Designing a nanobody against the beta-barrel protein YwiB

A surface that mixes greasy and charged side chains poses a double problem: a binder must cover the nonpolar parts closely without stripping water from charges it cannot pair. This site on YwiB, from Bacillaceae, is such a surface, with aromatic and aliphatic residues lying among acidic and basic ones.

Target sequence: MNETNGIPVRLRQVAVIRDGAHEETIALELDGIYYIKGETMYLRFAEENELGRVNNVVKIAPDEVTVLRSGAVEMRQTFRCQQEMPGHYKTMFGRWSLATKTDVIEFRYDERRKQGQLFLSYELMLEHERSGRRTLTLTFKGV

Starting nanobody: QVQLQESGGGLVQAGGSLRLSCAASGNIFRININGWYRQAPGKEREFVAAIKPKGRTYYADSVKGRFTISRDNAKNTVYLQMNSLKPEDTAVYYCASLFPRYWGQGTQVTVSS

The predicted pose of the binder on its target:
Amino acid sequence: MNETNGIPVRLRQVAVIRDGAHEETIALELDGIYYIKGETMYLRFAEENELGRVNNVVKIAPDEVTVLRSGAVEMRQTFRCQQEMPGHYKTMFGRWSLATKTDVIEFRYDERRKQGQLFLSYELMLEHERSGRRTLTLTFKGV
Amino acid sequence: QVQLQESGGGLVQAGGSLRLSCAASGNIFRININGWYRQAPGKEREFVAAIKPKGRTYYADSVKGRFTISRDNAKNTVYLQMNSLKPEDTAVYYCASLFPRYWGQGTQVTVSS
């Protein structure tokens, strides 16, 4: 039986939402696993919220990032620069379409230090309506 | 961190009306999908109504025509007007925002026959 070649990490996720002069920041620190398959890096981690456990997979490819959530929430967001990408967000209480218009994708990984950072800057559309400027910063370090 | 606080619940006779309010401590309603959910004793939480950033509204079939969701962005407040209340509407009502997700603590609505 094949086992995961993942490296355990401590990660910090910081999401910032801006709408005019207003700003909201959401930060989480979690344990997770990262692994590499070909030129794609994967981060896996779980979070708990009021609706239950949510499993996350962040797939980082050279020109595309995909965020997948499953469990209490089902969500798919795909990011490519200068391209509006469709997505979805579903809970037991409703299904909503998403879209992302991404301006910046930056990813850096230091293999010696087992440290990496992903940064996304984008506009989010919720049900075809603008929902603010968003940034997502994901930093992780091997433990 | 944003906090949501519901108010306006209480005891009401069947056929009556109540208006629930949800105040936010931050300016999040303008750019979010916001809604009301409810949970009766021993049952799972269920969708009641939602309002999108530009004001389009959605309702569960069980409340359509009786309940109206609205929003006042200047007051950072979302409302649920509940008319023609039935005993089946008895529940704790929660205000929520979708993305990012926030929940209130809930307000009790009891409809007596």
């Amino acid at each position: 039986m094949n086992e995961t070649n993942g490296i355990p990490v401590r990660l910090r996720q910081v999401a910032v939402i801006r709408d005019g002069a207003h700003e909201e920041t959401i930060a989480l620190e979690l344990d997770g696993i990262y692994y590499i398959k070909g030129e794609t890096m994967y981060l896996r981690f779980a979070e708990e919220n009021e609706l239950g456990r949510v499993n996350n997979v962040v797939k980082i490819a050279p020109d595309e990032v995909t965020v997948l959530r499953s469990g209490a929430v089902e969500m798919r967001q795909t990011f490519r620069c200068q391209q509006e990408m469709p997505g979805h967000y579903k809970t037991m209480f409703g299904r909503w379409s998403l879209a992302t218009k991404t301006d910046v994708i930056e990813f850096r990984y230091d293999e010696r230090r087992k440290q990496g950072q992903l940064f996304l800057s984008y506009e989010l559309m919720l049900e075809h309506e603008r929902s603010g400027r968003r940034t997502l910063t994901l930093t992780f370090k091997g433990v | 961190q944003v906090q949501l606080q519901e108010s306006g619940g209480g005891l009401v006779q069947a056929g009556g009306s109540l208006r629930l309010s949800c105040a936010a401590s931050g300016n999040i309603f303008r750019i979010n999908i916001n809604g009301w959910y409810r949970q009766a004793p021993g049952k799972e939480r269920e969708f009641v109504a939602a309002i999108k950033p530009k004001g389009r509204t959605y309702y569960a079939d069980s409340v359509k025509g009786r309940f109206t969701i609205s929003r006042d962005n200047a007051k950072n407040t979302v409302y649920l007007q509940m008319n023609s209340l039935k005993p089946e509407d008895t529940a704790v009502y929660y205000c929520a925002s979708l993305f990012p997700r926030y929940w209130g603590q809930g307000t009790q609505v009891t409809v007596s026959s």

All structures and outcomes here come from a model's predictions, and none from experiment. Numbering runs sequentially along each chain, with no antibody scheme. Every substitution is in the nanobody, and each mutant is built from and compared with the current lead, initially the starting design.

Problem: Ile33, in CDR1, packs against the target's Trp96 and Leu126. What does I33L do?

Solution: It is predicted to weaken binding, and the mutant has no reliable pose. Leucine is just as greasy but branches farther from the backbone, so shape may matter here.

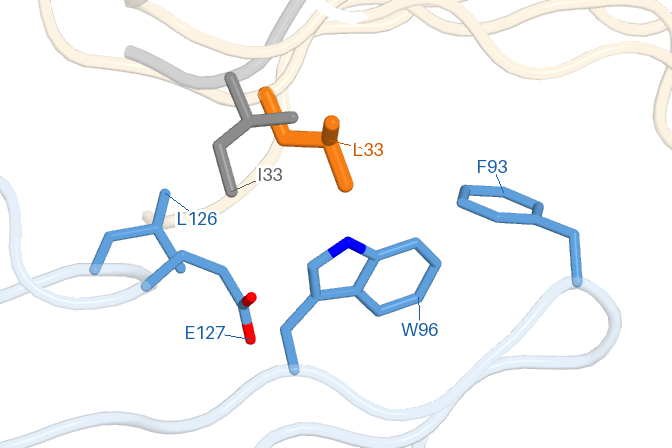
I33L near target Phe93, Trp96, Leu126 and Glu127, with the old side chain gray, the new one orange and target residues blue. Dashes in these pictures mark polar contacts in a single prediction; the text counts only contacts that most of the models share.

Problem: Pro53, in CDR2, rests against target Glu129. How does P53H fare?

Solution: The mutant is a poorer predicted binder and cannot be placed with confidence. Proline restricts the backbone, and a larger, more flexible histidine may unsettle the loop.

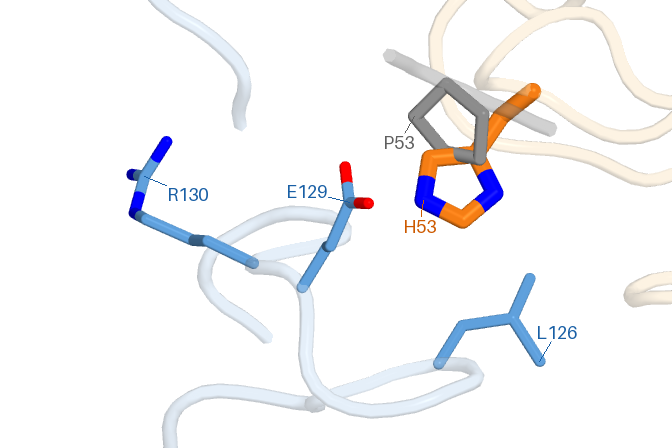
P53H beside target Leu126, Glu129 and Arg130.

Problem: In CDR3, Pro100 contacts target Ile17 and Ile26, while Arg101 lies against target Asn49 and Leu51 and hydrogen-bonds to Tyr89. What follows from P100S with R101I?

Solution: Together they are predicted to weaken binding, leaving the pose uncertain. Serine offers less nonpolar surface and isoleucine's side chain cannot hydrogen-bond, but either change could be responsible.

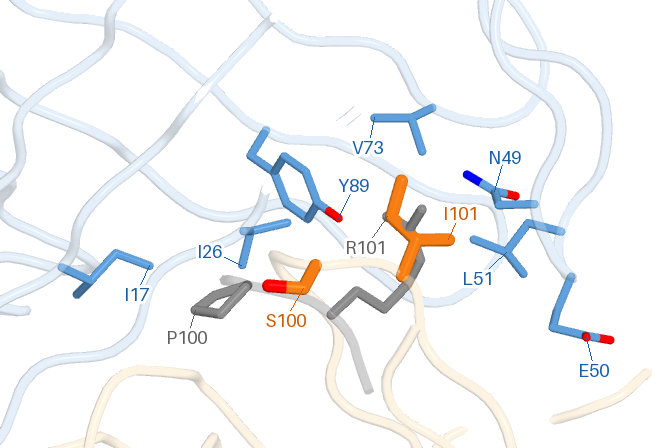
P100S and R101I among target Ile17, Ile26, Asn49, Leu51 and Tyr89.

Problem: Tyr102, in CDR3, hydrogen-bonds to target Glu24. What is the effect of Y102Q?

Solution: This is a far poorer predicted binder, with no dependable pose. Glutamine can also donate a hydrogen bond, so the loss may involve tyrosine's reach or nonpolar bulk; the contacts do not settle it.

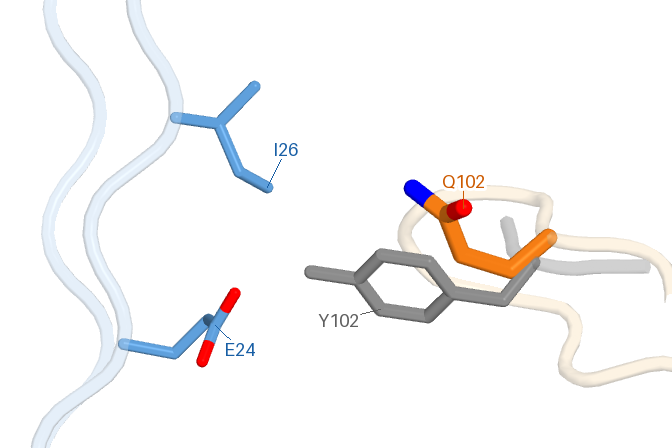
Y102Q laid onto the earlier design's pose, near target Glu24 and Ile26.

Problem: Arg30, in CDR1, forms a salt bridge with target Asp19. Phe99, in CDR3, sits among target Met75, Tyr89, Leu124 and Leu126, its backbone hydrogen-bonded to Arg134. What happens with R30K and F99S?

Solution: The pair is predicted to weaken binding greatly, and no convincing pose emerges. Lysine keeps the charge, whereas serine would leave a hydrophobic pocket unfilled. That makes F99S the likelier cause, though it is not tested alone.

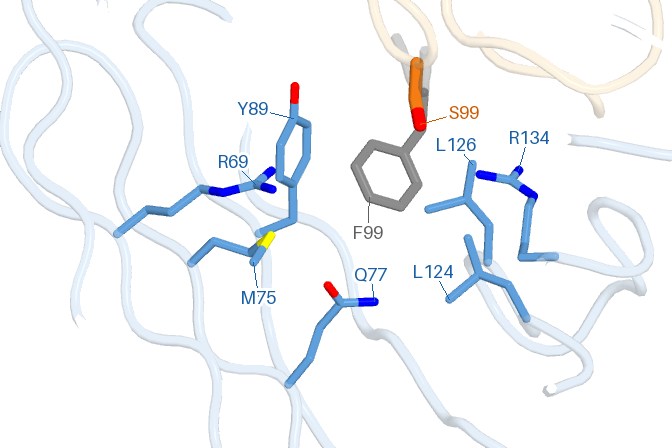
F99S with target Met75, Tyr89, Leu124, Leu126 and Arg134.

Problem: Ile31, in CDR1, touches target Asp19 and Ser131 and makes a backbone hydrogen bond to the latter. Ile33 lies on target Trp96 and Leu126. How do I31Q and I33L fare together?

Solution: They give a poorer predicted binder whose placement is unresolved. Since I33L alone does likewise, little can be concluded about glutamine at 31.

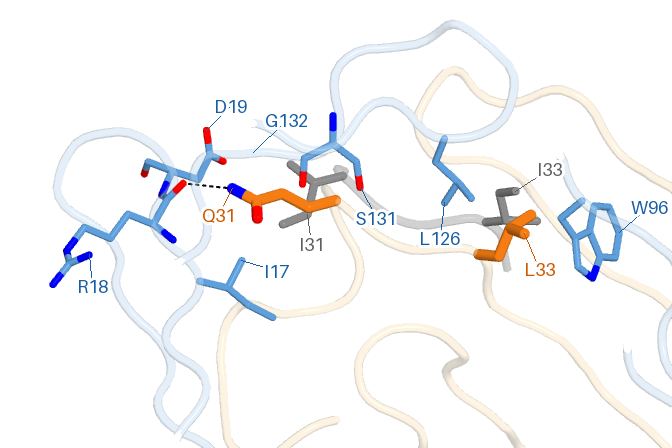
I31Q and I33L near target Asp19, Trp96, Leu126 and Ser131.

Problem: Tyr58, in CDR2, packs against target Trp96. What does Y58K do?

Solution: It is predicted to strengthen binding, and the mutant becomes the current lead. Lys58 only grazes Trp96, and the nanobody's Arg101 loses contact with target Asn49, so added packing does not explain the gain. A positive charge near the target's acidic Glu127 may help.

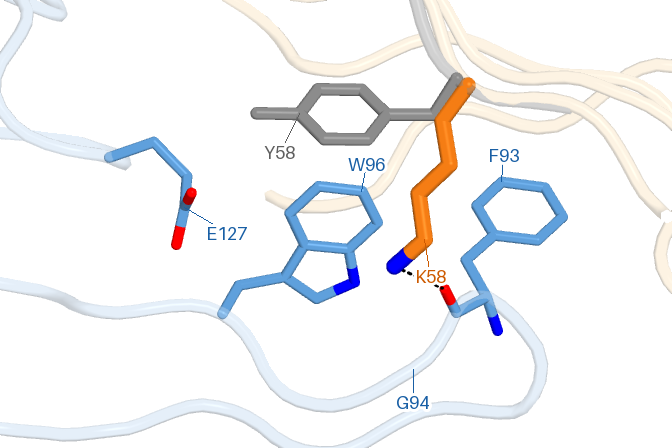
Y58K near target Phe93, Trp96 and Glu127.

Problem: Ile31 meets target Asp19 and Ser131. What comes of I31F?

Solution: Predicted binding is essentially unchanged, and the current lead stays. Phe31 contacts target Ile17, Arg18, Asp19 and His22, with backbone hydrogen bonds to Ser131 and Arg134. However, the nanobody's Pro53 leaves target Glu129 and its Leu98 leaves target Tyr89, so gains and losses may cancel.

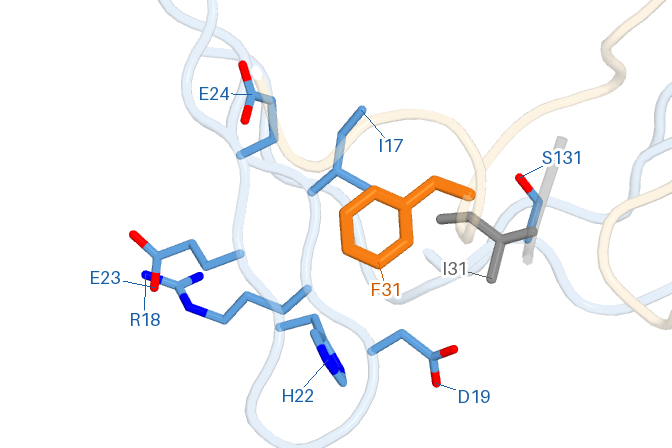
I31F beside target Ile17, Arg18, Asp19, His22 and Ser131.

Problem: Lys52, in CDR2, lies against target Glu127 and forms a salt bridge with it. The nanobody's Leu98, in CDR3, contacts target Tyr89 and Trp96. What do K52L and L98I do together?

Solution: The mutant is a better predicted binder, and both substitutions are carried forward. Leu52 packs against Glu127 and Glu129, while Ile98 keeps both aromatic partners and adds a backbone hydrogen bond to Tyr89. The nanobody's Lys58 takes over the salt bridge to Glu127, and its Val2 gains contact with target Glu24. The fit may improve without sacrificing charge pairing, but neither substitution can be credited separately.

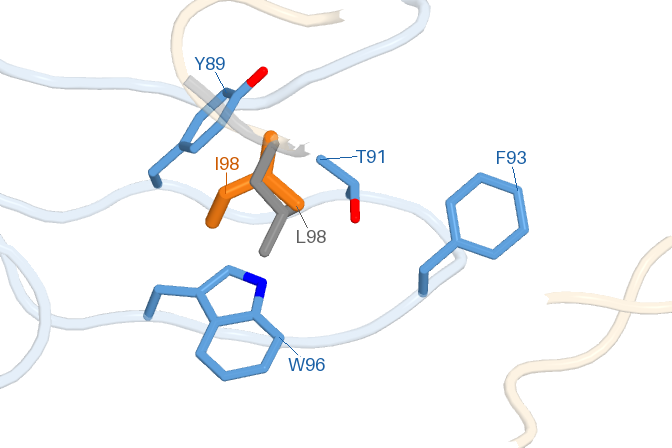
L98I with target Tyr89, Thr91, Phe93 and Trp96.

Problem: Ile33 sits against target Trp96 and Leu126. How does I33F fare?

Solution: A far poorer predicted binder results, without a trustworthy pose. The ring may be too bulky, and like leucine it lacks isoleucine's branch next to the backbone.

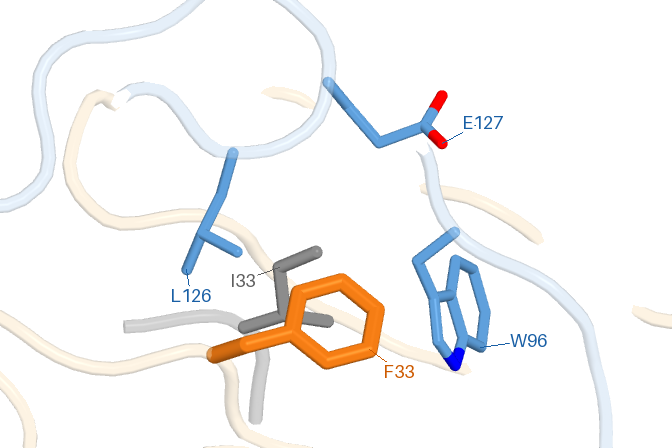
I33F near target Trp96, Leu126 and Glu127.

Problem: Arg56, in CDR2, brushes target Glu127 and Glu129, and Arg101 now contacts target Leu51 and Val73. What follows from R56E with R101Q?

Solution: The combination is predicted to weaken binding. Glu56 makes no lasting target contact, Gln101 trades arginine's packing for a hydrogen bond to target Tyr89, and the nanobody's Leu52 leaves Glu129. Placing an acid near target glutamates is a plausible cost, though the lost packing may also contribute.

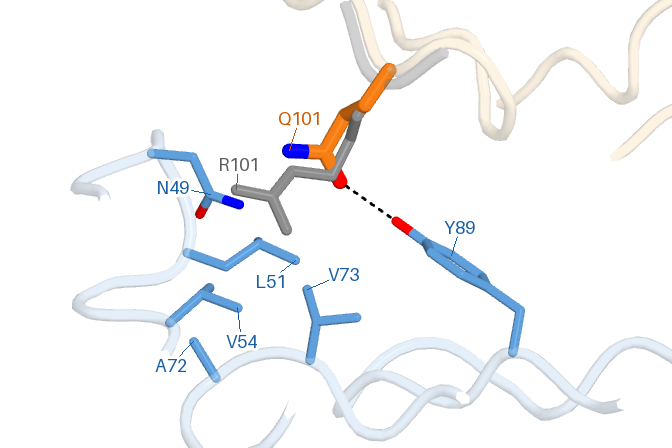
R101Q near target Leu51, Val73 and Tyr89.

Problem: Asn27, in CDR1, touches and hydrogen-bonds to target His22. What is the effect of N27V?

Solution: The mutant is a poorer predicted binder. Val27 lies against target Glu24, and the nanobody's Ile28 now meets target His22 and Glu23. Contacts lapse between Val2 and target Glu24, Phe99 and target Gln77, and Arg101 and target Leu51. Asparagine's hydrogen bond may help position the loop, which valine's side chain cannot do in the same way.

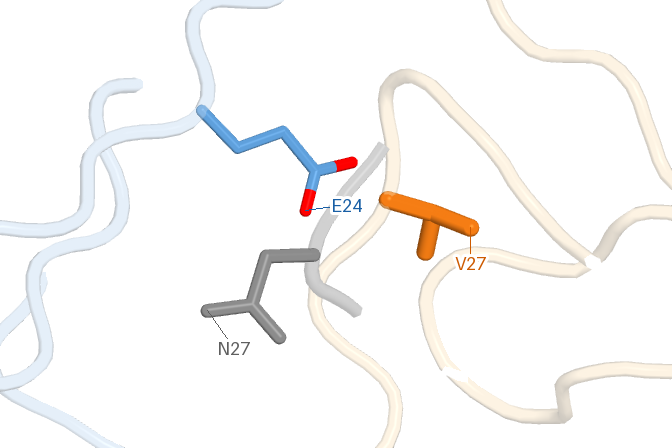
N27V near target Glu24, with the old binder laid onto the new pose.

Problem: Phe99 contacts target Met75, Gln77, Tyr89, Leu124 and Leu126, with its backbone bonded to Arg134. Tyr102 now only skims target Ile26. What happens with F99L and Y102I?

Solution: The pair is predicted to strengthen binding, giving a new current lead. Leu99 keeps Tyr89, Leu124 and the bond to Arg134, while Ile102 has no persistent target contact. The nanobody's Gln1 gains packing on Ile26 and a hydrogen bond to the backbone of target Ala27, and its Arg45 bonds to the backbone of target Glu50. Smaller but still nonpolar side chains may let the framework settle closer, although their separate effects are unknown.

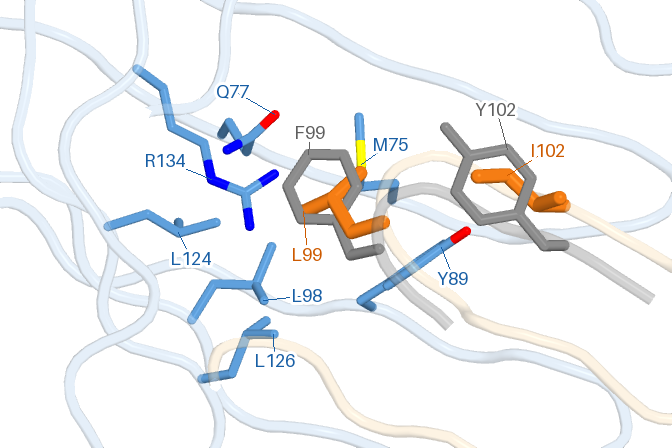
F99L and Y102I, with target Met75, Tyr89, Leu124, Leu126 and Arg134.

Problem: Lys54, in CDR2, packs against target Glu129 and hydrogen-bonds to it through the backbone. Arg101 touches target Val73, close to the like charge of target Arg69. How do K54S and R101T fare?

Solution: They yield a poorer predicted binder. Ser54 keeps the backbone bond and adds another hydrogen bond to Glu129, and Thr101 bonds to target Tyr89. Despite some new packing elsewhere, the nanobody's Ile98 loses its bond to Tyr89 and its contact with target Phe93. That disturbance, or the loss of positive charge, may outweigh the gains.

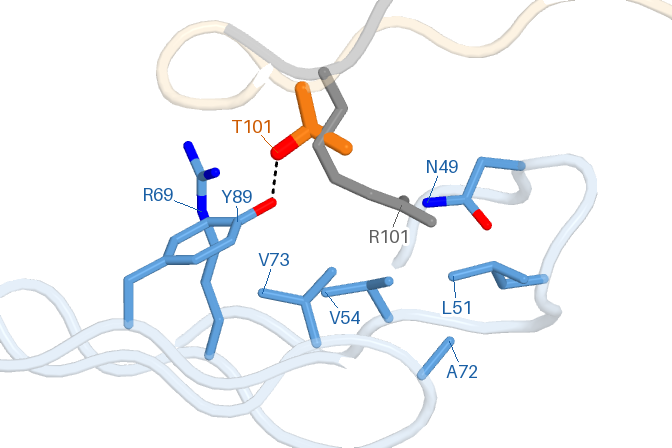
R101T near target Arg69, Val73 and Tyr89.

Problem: Ile31 still meets target Asp19 and Ser131. What does I31F do in the current lead?

Solution: Here it is predicted to weaken binding. Phe31 contacts target Ile17, Asp19 and His22, with backbone bonds to Ser131 and Arg134, and the nanobody's Arg30 reaches His22. But Pro53 again leaves target Glu129, and Arg45 loses its bond to target Glu50. The ring seems to shift the nanobody, which may cost more now that this framework bond is there to lose.

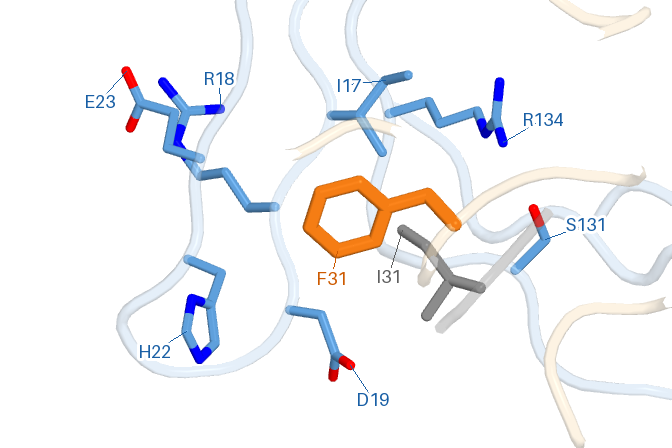
I31F beside target Ile17, Asp19, His22, Ser131 and Arg134.

Problem: Ile33 packs on target Trp96 and Leu126, and Arg101 contacts target Val73 near Arg69. What comes of I33L with R101E?

Solution: This mutant is a poorer predicted binder. Leu33 keeps its partners and adds target Phe93. Glu101 retains Val73, forms a salt bridge with Arg69 and bonds to target Tyr89, but approaches the like charge of target Glu47. The nanobody's Ile98 loses its Tyr89 bond and Trp96 contact, and Pro53 leaves target Glu129. Since I33L alone is unfavorable earlier, the glutamate's own effect remains unclear.

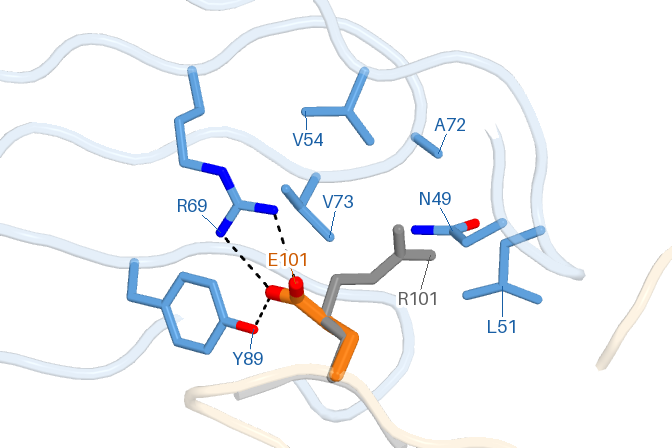
R101E near target Arg69, Val73 and Tyr89.

The best design overall carries K52L, Y58K, L98I, F99L and Y102I. It is a far better predicted binder than the start, and its interface is modelled with confidence.

Final nanobody: QVQLQESGGGLVQAGGSLRLSCAASGNIFRININGWYRQAPGKEREFVAAILPKGRTKYADSVKGRFTISRDNAKNTVYLQMNSLKPEDTAVYYCASILPRIWGQGTQVTVSS

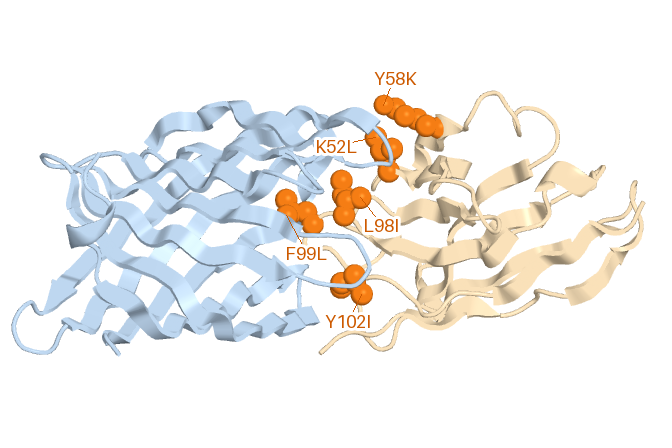
The final complex, with the target pale blue, the nanobody pale orange and side chains that differ from the start as orange spheres.

For this target, the predictions favor a closely fitted nonpolar core. The nanobody's Ile33, Ile98 and Leu99 cover the target's Tyr89, Phe93, Trp96, Leu124 and Leu126, with framework Tyr37 and Phe47 also on Phe93, and Pro100 on target Ile17 and Ile26. Position 33 does best as isoleucine, while 99 and 102 accept aliphatic replacements together.

Around that core, the predictions favor Asn27 for hydrogen bonding to target His22, Arg30 opposite target Asp19, and a compact Ile31. Near target Glu127 and Glu129, they favor Leu52 and Pro53 for packing, accompanied by basic residues at 54, 56 and 58. In the final model, it is Arg56 that pairs with Glu127. Arg101 is worth keeping despite nearby target Arg69, although its replacements are only tested alongside other substitutions.

The predictions discourage leucine or phenylalanine at 33, an aromatic ring at 31, valine at 27, histidine at 53, glutamine at 102 and, less certainly, serine at 99 or an acid at 56. They also warn against judging a substitution by its own new contacts, since these often come with losses elsewhere in the interface.